# Nanobody substitutions against DNA polymerase IV

Target, DNA polymerase IV from Methanosarcina (possibly a single domain): MKISGSLDILVESVHGSLLKHHFLFKTVTLIVRFEDFSTYTRSRTLPIWTSDLFVIKRTAIQLLSEFMGRRKFRFVGVGVTKFRERDERQTLITDFP

Starting nanobody binder, numbered sequentially: QVQLVESGGGLAQAGGSLRLSCAASGRTDSIDMVAWFRQPPGKEREFVAAGDWNLDSTYYADSVKGRFTISRDNAKNTVYLQMNSLKPEDTAVYYCAAVVRESDHFYYSLGYWGQGTQVTVSS

Predicted complex (target, then binder):
């Protein structure tokens, strides 16, 4: 199964839900299950709060890269955690000398 | 659990039309998006079309835009793929798939697929 097209529609679902509920997130989680039912979970916490679709996609792709190979996926799941409401002011942390 | 069954595949001539059906059952209230994929002979499965369950938003691969249309019959929990202006390169096994909401933490999965239906387009 070609996973990159499948990942796009998963990310659209996650992003649509974030917009509907007006949340920002900080952590992306990926779950993969192979045809032999072996299951792996990976997460990454980002340095900023965001709701950006491309950030979700890029992070999910990075997490998925460990599992790319000859084994076929039975199941792929994407989620986000560590939420905060969008109406709170987002603070950017910048480096200062 | 969600179950999906495709139907409507078959043989068509170039320039012809077919309509595929995907009947959904089980926890259909958990379906967020529905999609069509296809696997051409000797190639990997590729994206064809998708939309949210209400089809408020729809998405198409460039190769099928303007020729294929995704639609849904709300009363039957059935999604359709209308395929017009068929070309030999549309020959593939077509699969429907569901993106399912798995939890309250914005977690979605793609693990519910139909068995596939063969579409063959001859010149």
């Amino acid at each position: 199964m070609k996973i990159s097209g499948s990942l796009d529609i998963l990310v659209e679902s996650v992003h649509g839900s974030l917009l509907k509920h007006h949340f920002l997130f900080k952590t992306v989680t990926l779950i993969v299950r192979f045809e032999d039912f072996s299951t792996y979970t990976r997460s990454r916490t980002l340095p900023i709060w965001t709701s950006d679709l491309f950030v979700i996609k890029r992070t999910a792709i990075q997490l998925l890269s460990e599992f790319m190979g000859r084994r076929k996926f039975r199941f792929v799941g994407v989620g986000v955690t560590k939420f905060r409401e969008r109406d709170e002011r987002q603070t950017l942390i910048t480096d200062f000398p | 659990q969600v179950q999906l069954v495709e139907s409507g595949g078959g043989l068509a001539q170039a320039g012809g039309s077919l309509r595929l059906s995907c009947a959904a059952s089980g926890r259909t209230d958990s379906i967020d998006m529905v999609a069509w994929f296809r696997q051409p002979p000797g190639k990997e499965r590729e994206f064809v079309a998708a939309g949210d369950w209400n089809l408020d938003s729809t998405y198409y691969a460039d190769s099928v835009k303007g020729r294929f249309t995704i639609s849904r019959d709300n009363a039957k929990n059935t999604v359709y793929l209308q395929m017009n202006s068929l070309k030999p390169e549309d020959t593939a096994v077509y699969y429907c798939a569901a993106v399912v909401r798995e939890s309250d933490h914005f977690y979605y999965s793609l693990g519910y697929w139909g068995q596939g239906t063969q579409v063959t387009v001859s010149s």

All structures and binding effects here are computed, not observed.

## Round 1: alanine in place of Gly111

Problem. The binder's Gly111, in CDR3, grazes target Arg74 and Phe75. Suppose alanine were present. Would this be a poorer binder?

Solution. Yes, a far poorer one in the prediction, with no reliable pose. Perhaps the loop needs glycine's backbone freedom.

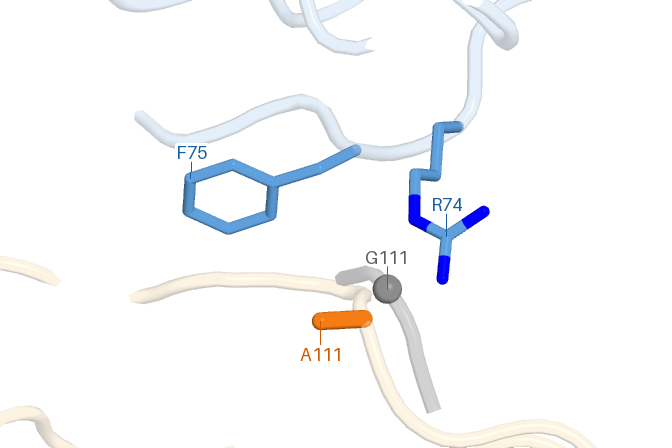
Alanine (orange) in place of Gly111 (gray), with target Arg74 and Phe75 (blue). Throughout, dashed lines are the polar contacts of just the one model drawn; the description keeps to bonds found in a majority of the models.

## Round 2: alanine in place of Ser109

Problem. Ser109, in CDR3, rests against target Phe75. Will alanine let the binder engage more strongly?

Solution. No, much less strongly: the model finds no convincing complex. The lost hydroxyl may support the loop's shape.

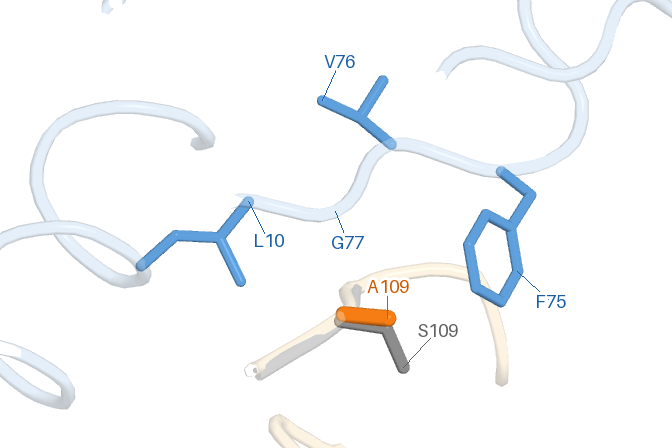
Alanine at 109, with target Phe75 and Val76.

## Round 3: leucine in place of Met33, asparagine of Tyr59, tryptophan of Phe106, glutamine of Tyr108

Problem. Met33 (CDR1) touches target Ile9, and Tyr59 (CDR2) target Glu12. In CDR3, Phe106 nestles among target Ser17, His21, Phe23, Val80 and Phe83, while Tyr108 covers target Ser13, Val14 and Ser17. Does this variant bind more tightly than the incumbent, the best design so far?

Solution. No; predicted binding is far weaker, and the pose uncertain. Altering both CDR3 rings may spoil the fit, but no substitution can be singled out.

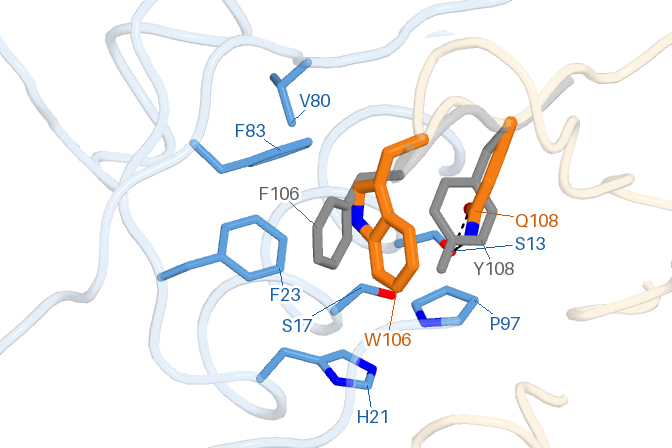
Tryptophan at 106 and glutamine at 108, with target Ser17 and Phe83.

## Round 4: serine in place of Asp32, asparagine of Tyr59, valine of Phe106, serine of Tyr108

Problem. Asp32 (CDR1) hydrogen-bonds to target Ser13, and the three rings lie against the target's helix. If we make these substitutions, do we lose affinity?

Solution. Yes, computed affinity falls steeply, without a dependable pose. The smaller side chains probably leave too much surface uncovered.

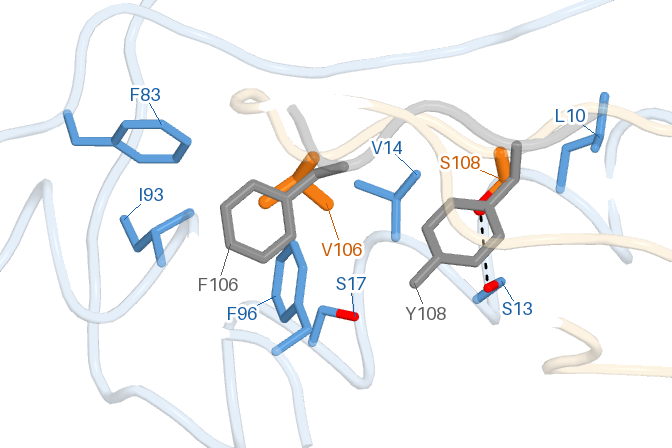
Valine at 106 and serine at 108, with target Val14 and Phe83.

## Round 5: asparagine in place of Asp32, valine of Tyr59, valine of Phe106, histidine of Tyr107

Problem. Tyr107 (CDR3) lies over target Ile31, Phe75 and Gly77 through Gly79; the others contact the target as before. How do these substitutions alter recognition?

Solution. Predicted recognition worsens greatly, and no trustworthy pose emerges. Lost hydrophobic packing is a plausible shared cause.

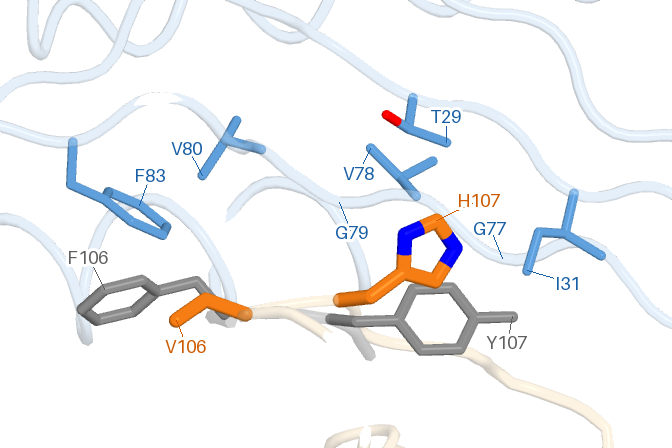
Valine at 106 and histidine at 107, with target Ile31 and Val80.

## Round 6: phenylalanine in place of Tyr107, leucine of Gly111

Problem. Tyr107 covers the target's strands, and Gly111 skims target Arg74 and Phe75. Suppose both substitutions were present. Would the binder be poorer?

Solution. Yes, poorer in the model, and the pose shifts. Phe107 moves into Phe106's pocket, while Leu111 takes up Leu110's backbone hydrogen bond to target Val76. CDR3 seems to slip by one residue, perhaps to accommodate the leucine.

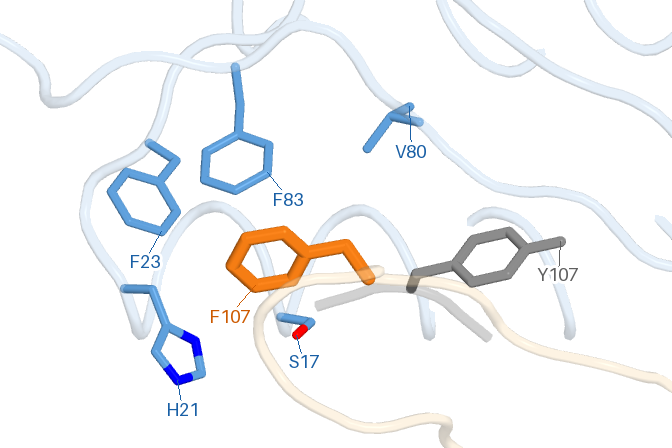
Phenylalanine at 107, with target His21 and Phe23, the old binder overlaid on the new pose.

## Round 7: aspartate in place of Tyr108

Problem. Tyr108 packs along the target's helix, hydrogen-bonds to target Ser17 and pairs its backbone with target Val78. Will aspartate strengthen engagement?

Solution. No, predicted engagement is far weaker, with no credible pose. Burying a charge beside target Val14 is probably costly.

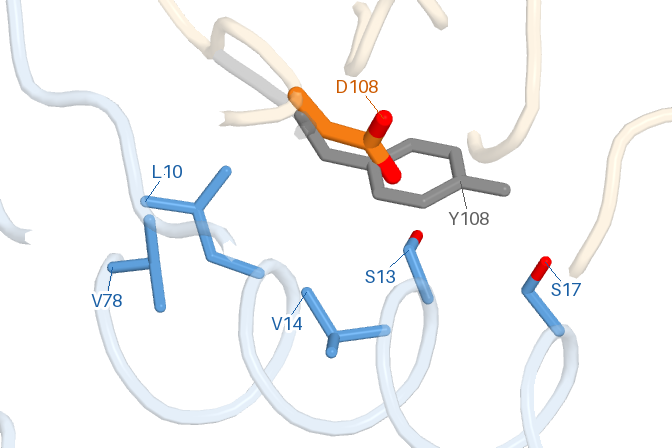
Aspartate at 108, overlaid on the earlier pose, with target Val14 and Ser17.

## Round 8: phenylalanine in place of Tyr107

Problem. Tyr107 contacts target Ile31, Phe75 and Gly77 through Gly79. With phenylalanine alone, is binding tighter than the incumbent's?

Solution. Yes, it is predicted to be tighter, and this becomes the incumbent. The ring keeps these contacts except Phe75. The nonpolar patch, left open by the target's glycines, probably suits a ring without a hydroxyl. This also implicates Leu111 in round 6.

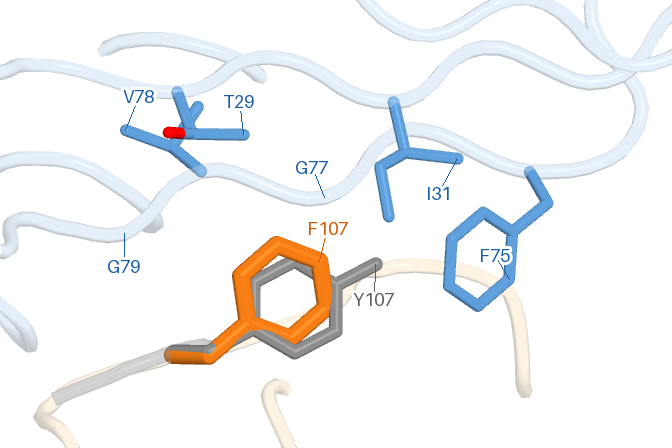
Phenylalanine at 107, with target Ile31, Gly77 and Gly79.

## Round 9: serine in place of Ala35, glutamine of Tyr59, leucine of Phe107, valine of Leu110

Problem. Ala35 (CDR1) brushes target Ile9, Tyr59 now touches target Ile3, and Phe107 covers the strands. Leu110 (CDR3) meets target Ser6, Leu10 and Val76. If we replace them, do we lose affinity?

Solution. Yes, predicted affinity falls sharply, and the pose changes. Leu107 moves to target Val80 and Phe83, Gln59 loses steady contact, and Ser35 and Val110 only graze the target. Smaller CDR3 side chains may fail to hold the loop in register.

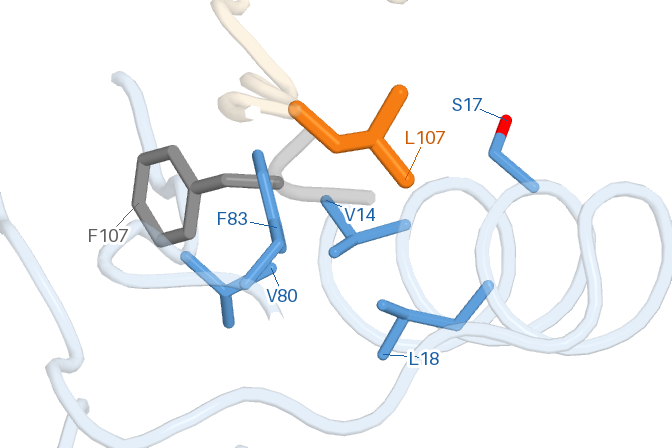
Leucine at 107, with target Val80 and Phe83, the old binder overlaid on the new pose.

## Round 10: lysine in place of Met33, phenylalanine of Tyr108

Problem. Met33 now touches target Ile9 and Glu12, and Tyr108 hydrogen-bonds to target Ser17. How does this pair alter recognition?

Solution. Modelled recognition improves, and both are kept. Phe108 retains the packing and backbone pairing without the hydroxyl's bond. Lys33 lies against target Glu12 and Ser13, where positive charge plausibly helps. Either substitution could be responsible.

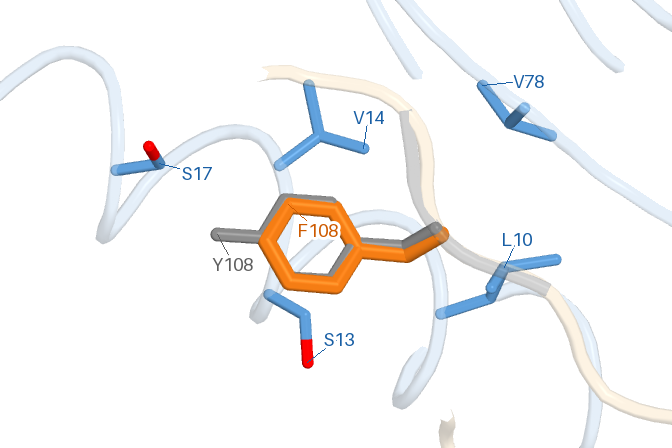
Phenylalanine at 108, with target Ser13, Val14 and Ser17.

## Round 11: asparagine in place of Ala35, alanine of Val99, aspartate of Phe106, glutamine of Phe108

Problem. Ala35 skims target Ile9, Val99 (CDR3) touches target Ile9 and Leu10, and both rings flank target Ser17. Suppose all these substitutions were present. Would the binder be poorer?

Solution. Yes, far poorer by prediction, lacking a reliable pose. Together they probably remove too much nonpolar contact.

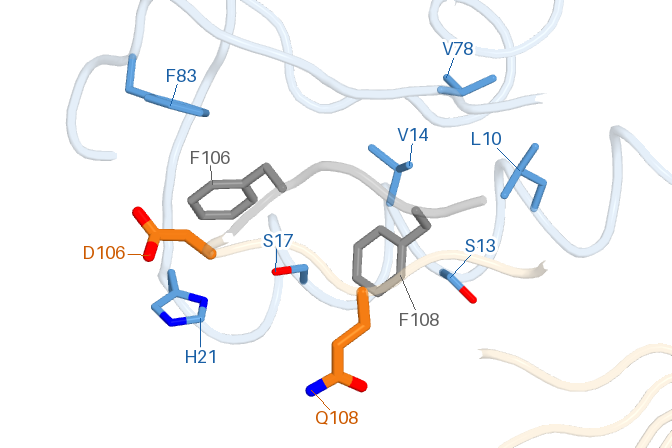
Aspartate at 106 and glutamine at 108, overlaid on the earlier pose, with target Val14 and Phe83.

## Round 12: threonine in place of Ser109

Problem. Ser109 still leans on target Phe75. Will threonine let the binder engage more strongly?

Solution. No, about as strongly in the model, so the incumbent stays. Thr109 also reaches target Gly77. Its tolerance, unlike alanine's, suggests that the hydroxyl matters.

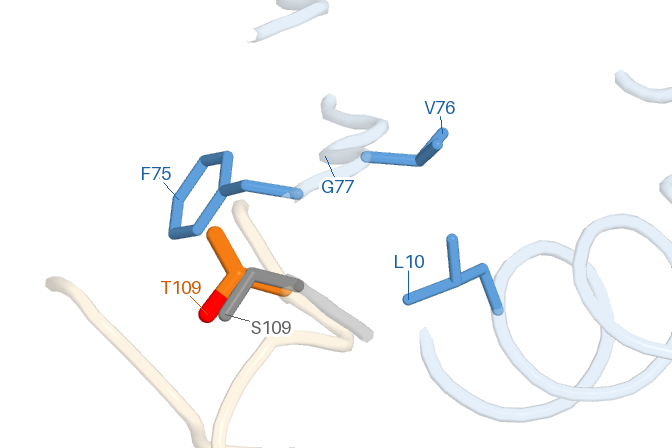
Threonine at 109, with target Phe75 and Gly77.

## Round 13: glutamate in place of Ala50, leucine of Phe107, arginine of Leu110, alanine of Gly111

Problem. Ala50 (CDR2) grazes target Ile9, Phe107 covers the strands, Leu110 packs against target Ser6, Ile9 and Leu10, and Gly111 skims target Phe75. Does this variant bind more tightly than the incumbent?

Solution. No; computed binding is weaker, and the pose shifts. Leu107 takes Phe106's backbone bond to target Val80, Ala111 pairs with target Val76, and Arg110 moves onto target Phe75 and Gly77. Glu50 sits near target Glu12, so repulsion may compound the slippage.

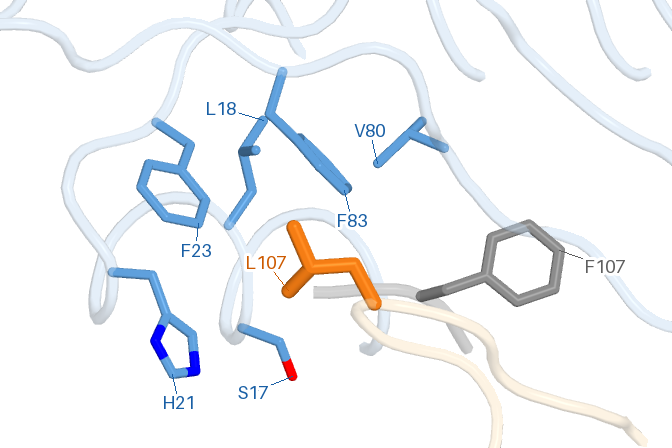
Leucine at 107, with target Leu18 and Val80, the old binder overlaid on the new pose.

## Round 14: isoleucine in place of Val34, threonine of Ser57, serine of Asp104, proline of His105

Problem. Among these CDR residues, only His105 has steady contact, a backbone hydrogen bond to target Ser17. If we replace them, do we lose affinity?

Solution. No, we gain predicted affinity, and all carry forward. Pro105 keeps that bond, the others remain off the target, and Lys33 gains a hydrogen bond to target Ser13. Proline may stiffen CDR3, though its contribution is not isolated.

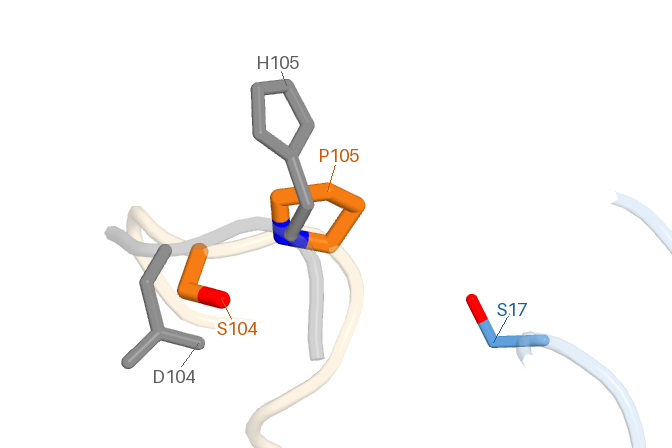
Proline at 105 and serine at 104, with target Ser17.

## Round 15: arginine in place of Leu55

Problem. Leu55, in CDR2, has no lasting target contact. How does arginine alter recognition?

Solution. Predicted recognition improves, giving a new incumbent. Arg55 makes no steady contact either, so its own contacts cannot explain the gain. In the framework, Glu44 now hydrogen-bonds to target Lys2's backbone, and Phe47 meets target Gly5.

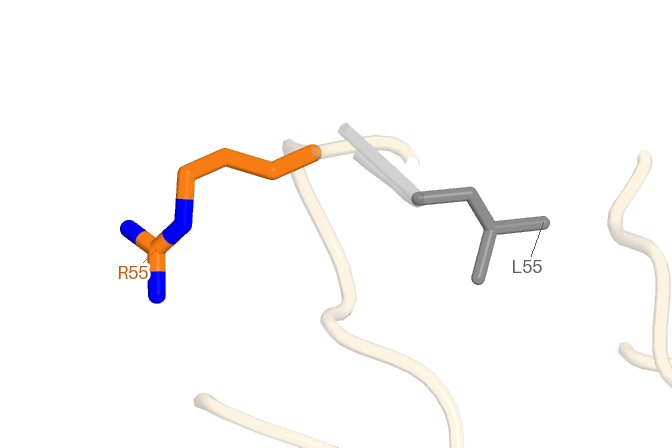
Arginine at 55, with no target residue close enough to draw.

## Round 16: histidine in place of Phe108

Problem. Phe108 covers target Ser13, Val14 and Ser17. Suppose histidine were present. Would the binder be poorer?

Solution. Yes, the model finds it poorer. His108 trades packing against target Ser17 for a hydrogen bond, and Glu44 loses its bonds to target Met1 and Lys2. A larger, less polar ring seems to suit this site.

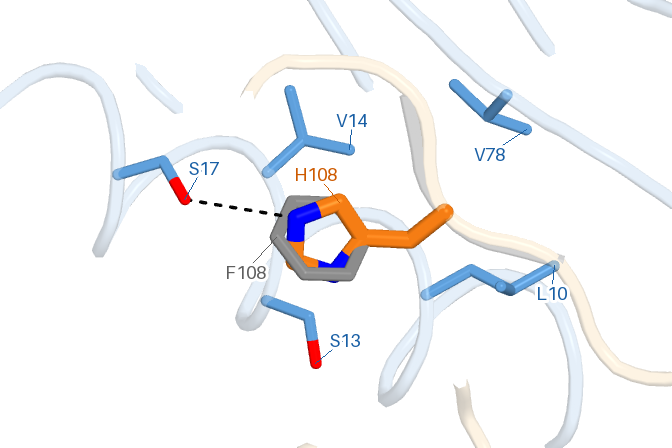
Histidine at 108, with target Val14 and Ser17.

## Round 17: arginine in place of Asp32

Problem. Asp32 hydrogen-bonds to target Ser13. Will arginine strengthen engagement?

Solution. No, predicted engagement is about the same, and the incumbent stands. Arg32 forms a salt bridge with target Glu12, but both Asp32's and Lys33's bonds to target Ser13 are lost, apparently offsetting it.

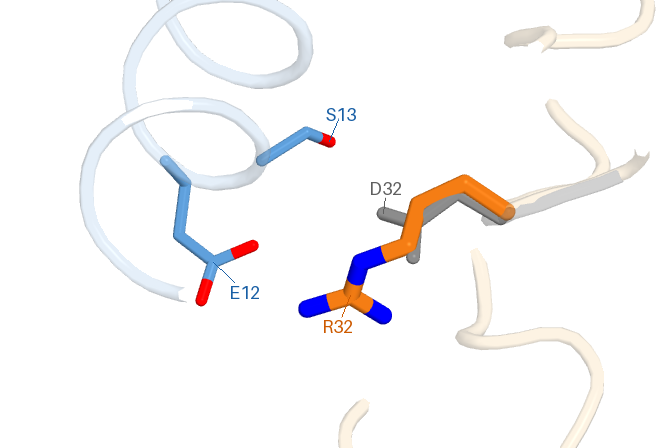
Arginine at 32, with target Glu12 and Ser13.

## What the predictions favor

The best design comes from round 15 and is predicted to bind far better than the start, with a confidently modelled interface. It carries Lys33, Ile34, Arg55, Thr57, Ser104, Pro105, Phe107 and Phe108.

Final sequence: QVQLVESGGGLAQAGGSLRLSCAASGRTDSIDKIAWFRQPPGKEREFVAAGDWNRDTTYYADSVKGRFTISRDNAKNTVYLQMNSLKPEDTAVYYCAAVVRESSPFFFSLGYWGQGTQVTVSS

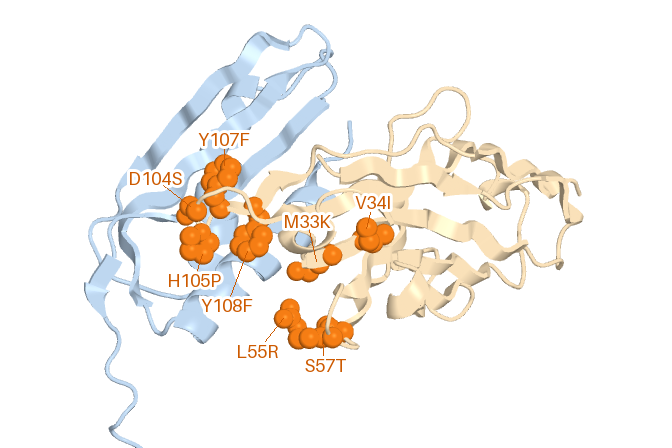
The final complex, with the target pale blue, the binder pale orange and substituted side chains as orange spheres.

The predictions favor a CDR3 that pairs like an extra strand with the target, joining the backbones of binder residues 106, 108 and 110 to target Val80, Val78 and Val76. Nonpolar side chains carry this interface: phenylalanine at 106 by target His21, Phe23 and Phe83, at 107 over target Ile31 and the glycines, and at 108 against target Val14, with leucine at 110 beside target Leu10. Position 109 prefers a small hydroxyl-bearing residue, and 111 glycine. At the polar rim, Asp32 and Lys33 hydrogen-bond to target Ser13, and Lys33 forms a salt bridge with target Glu12.

The predictions disfavor small or strongly polar replacements for the CDR3 rings, alanine at 109 and any added side chain tried at 111. Extra negative charge near target Glu12 may also be worth avoiding, though it was never tested alone.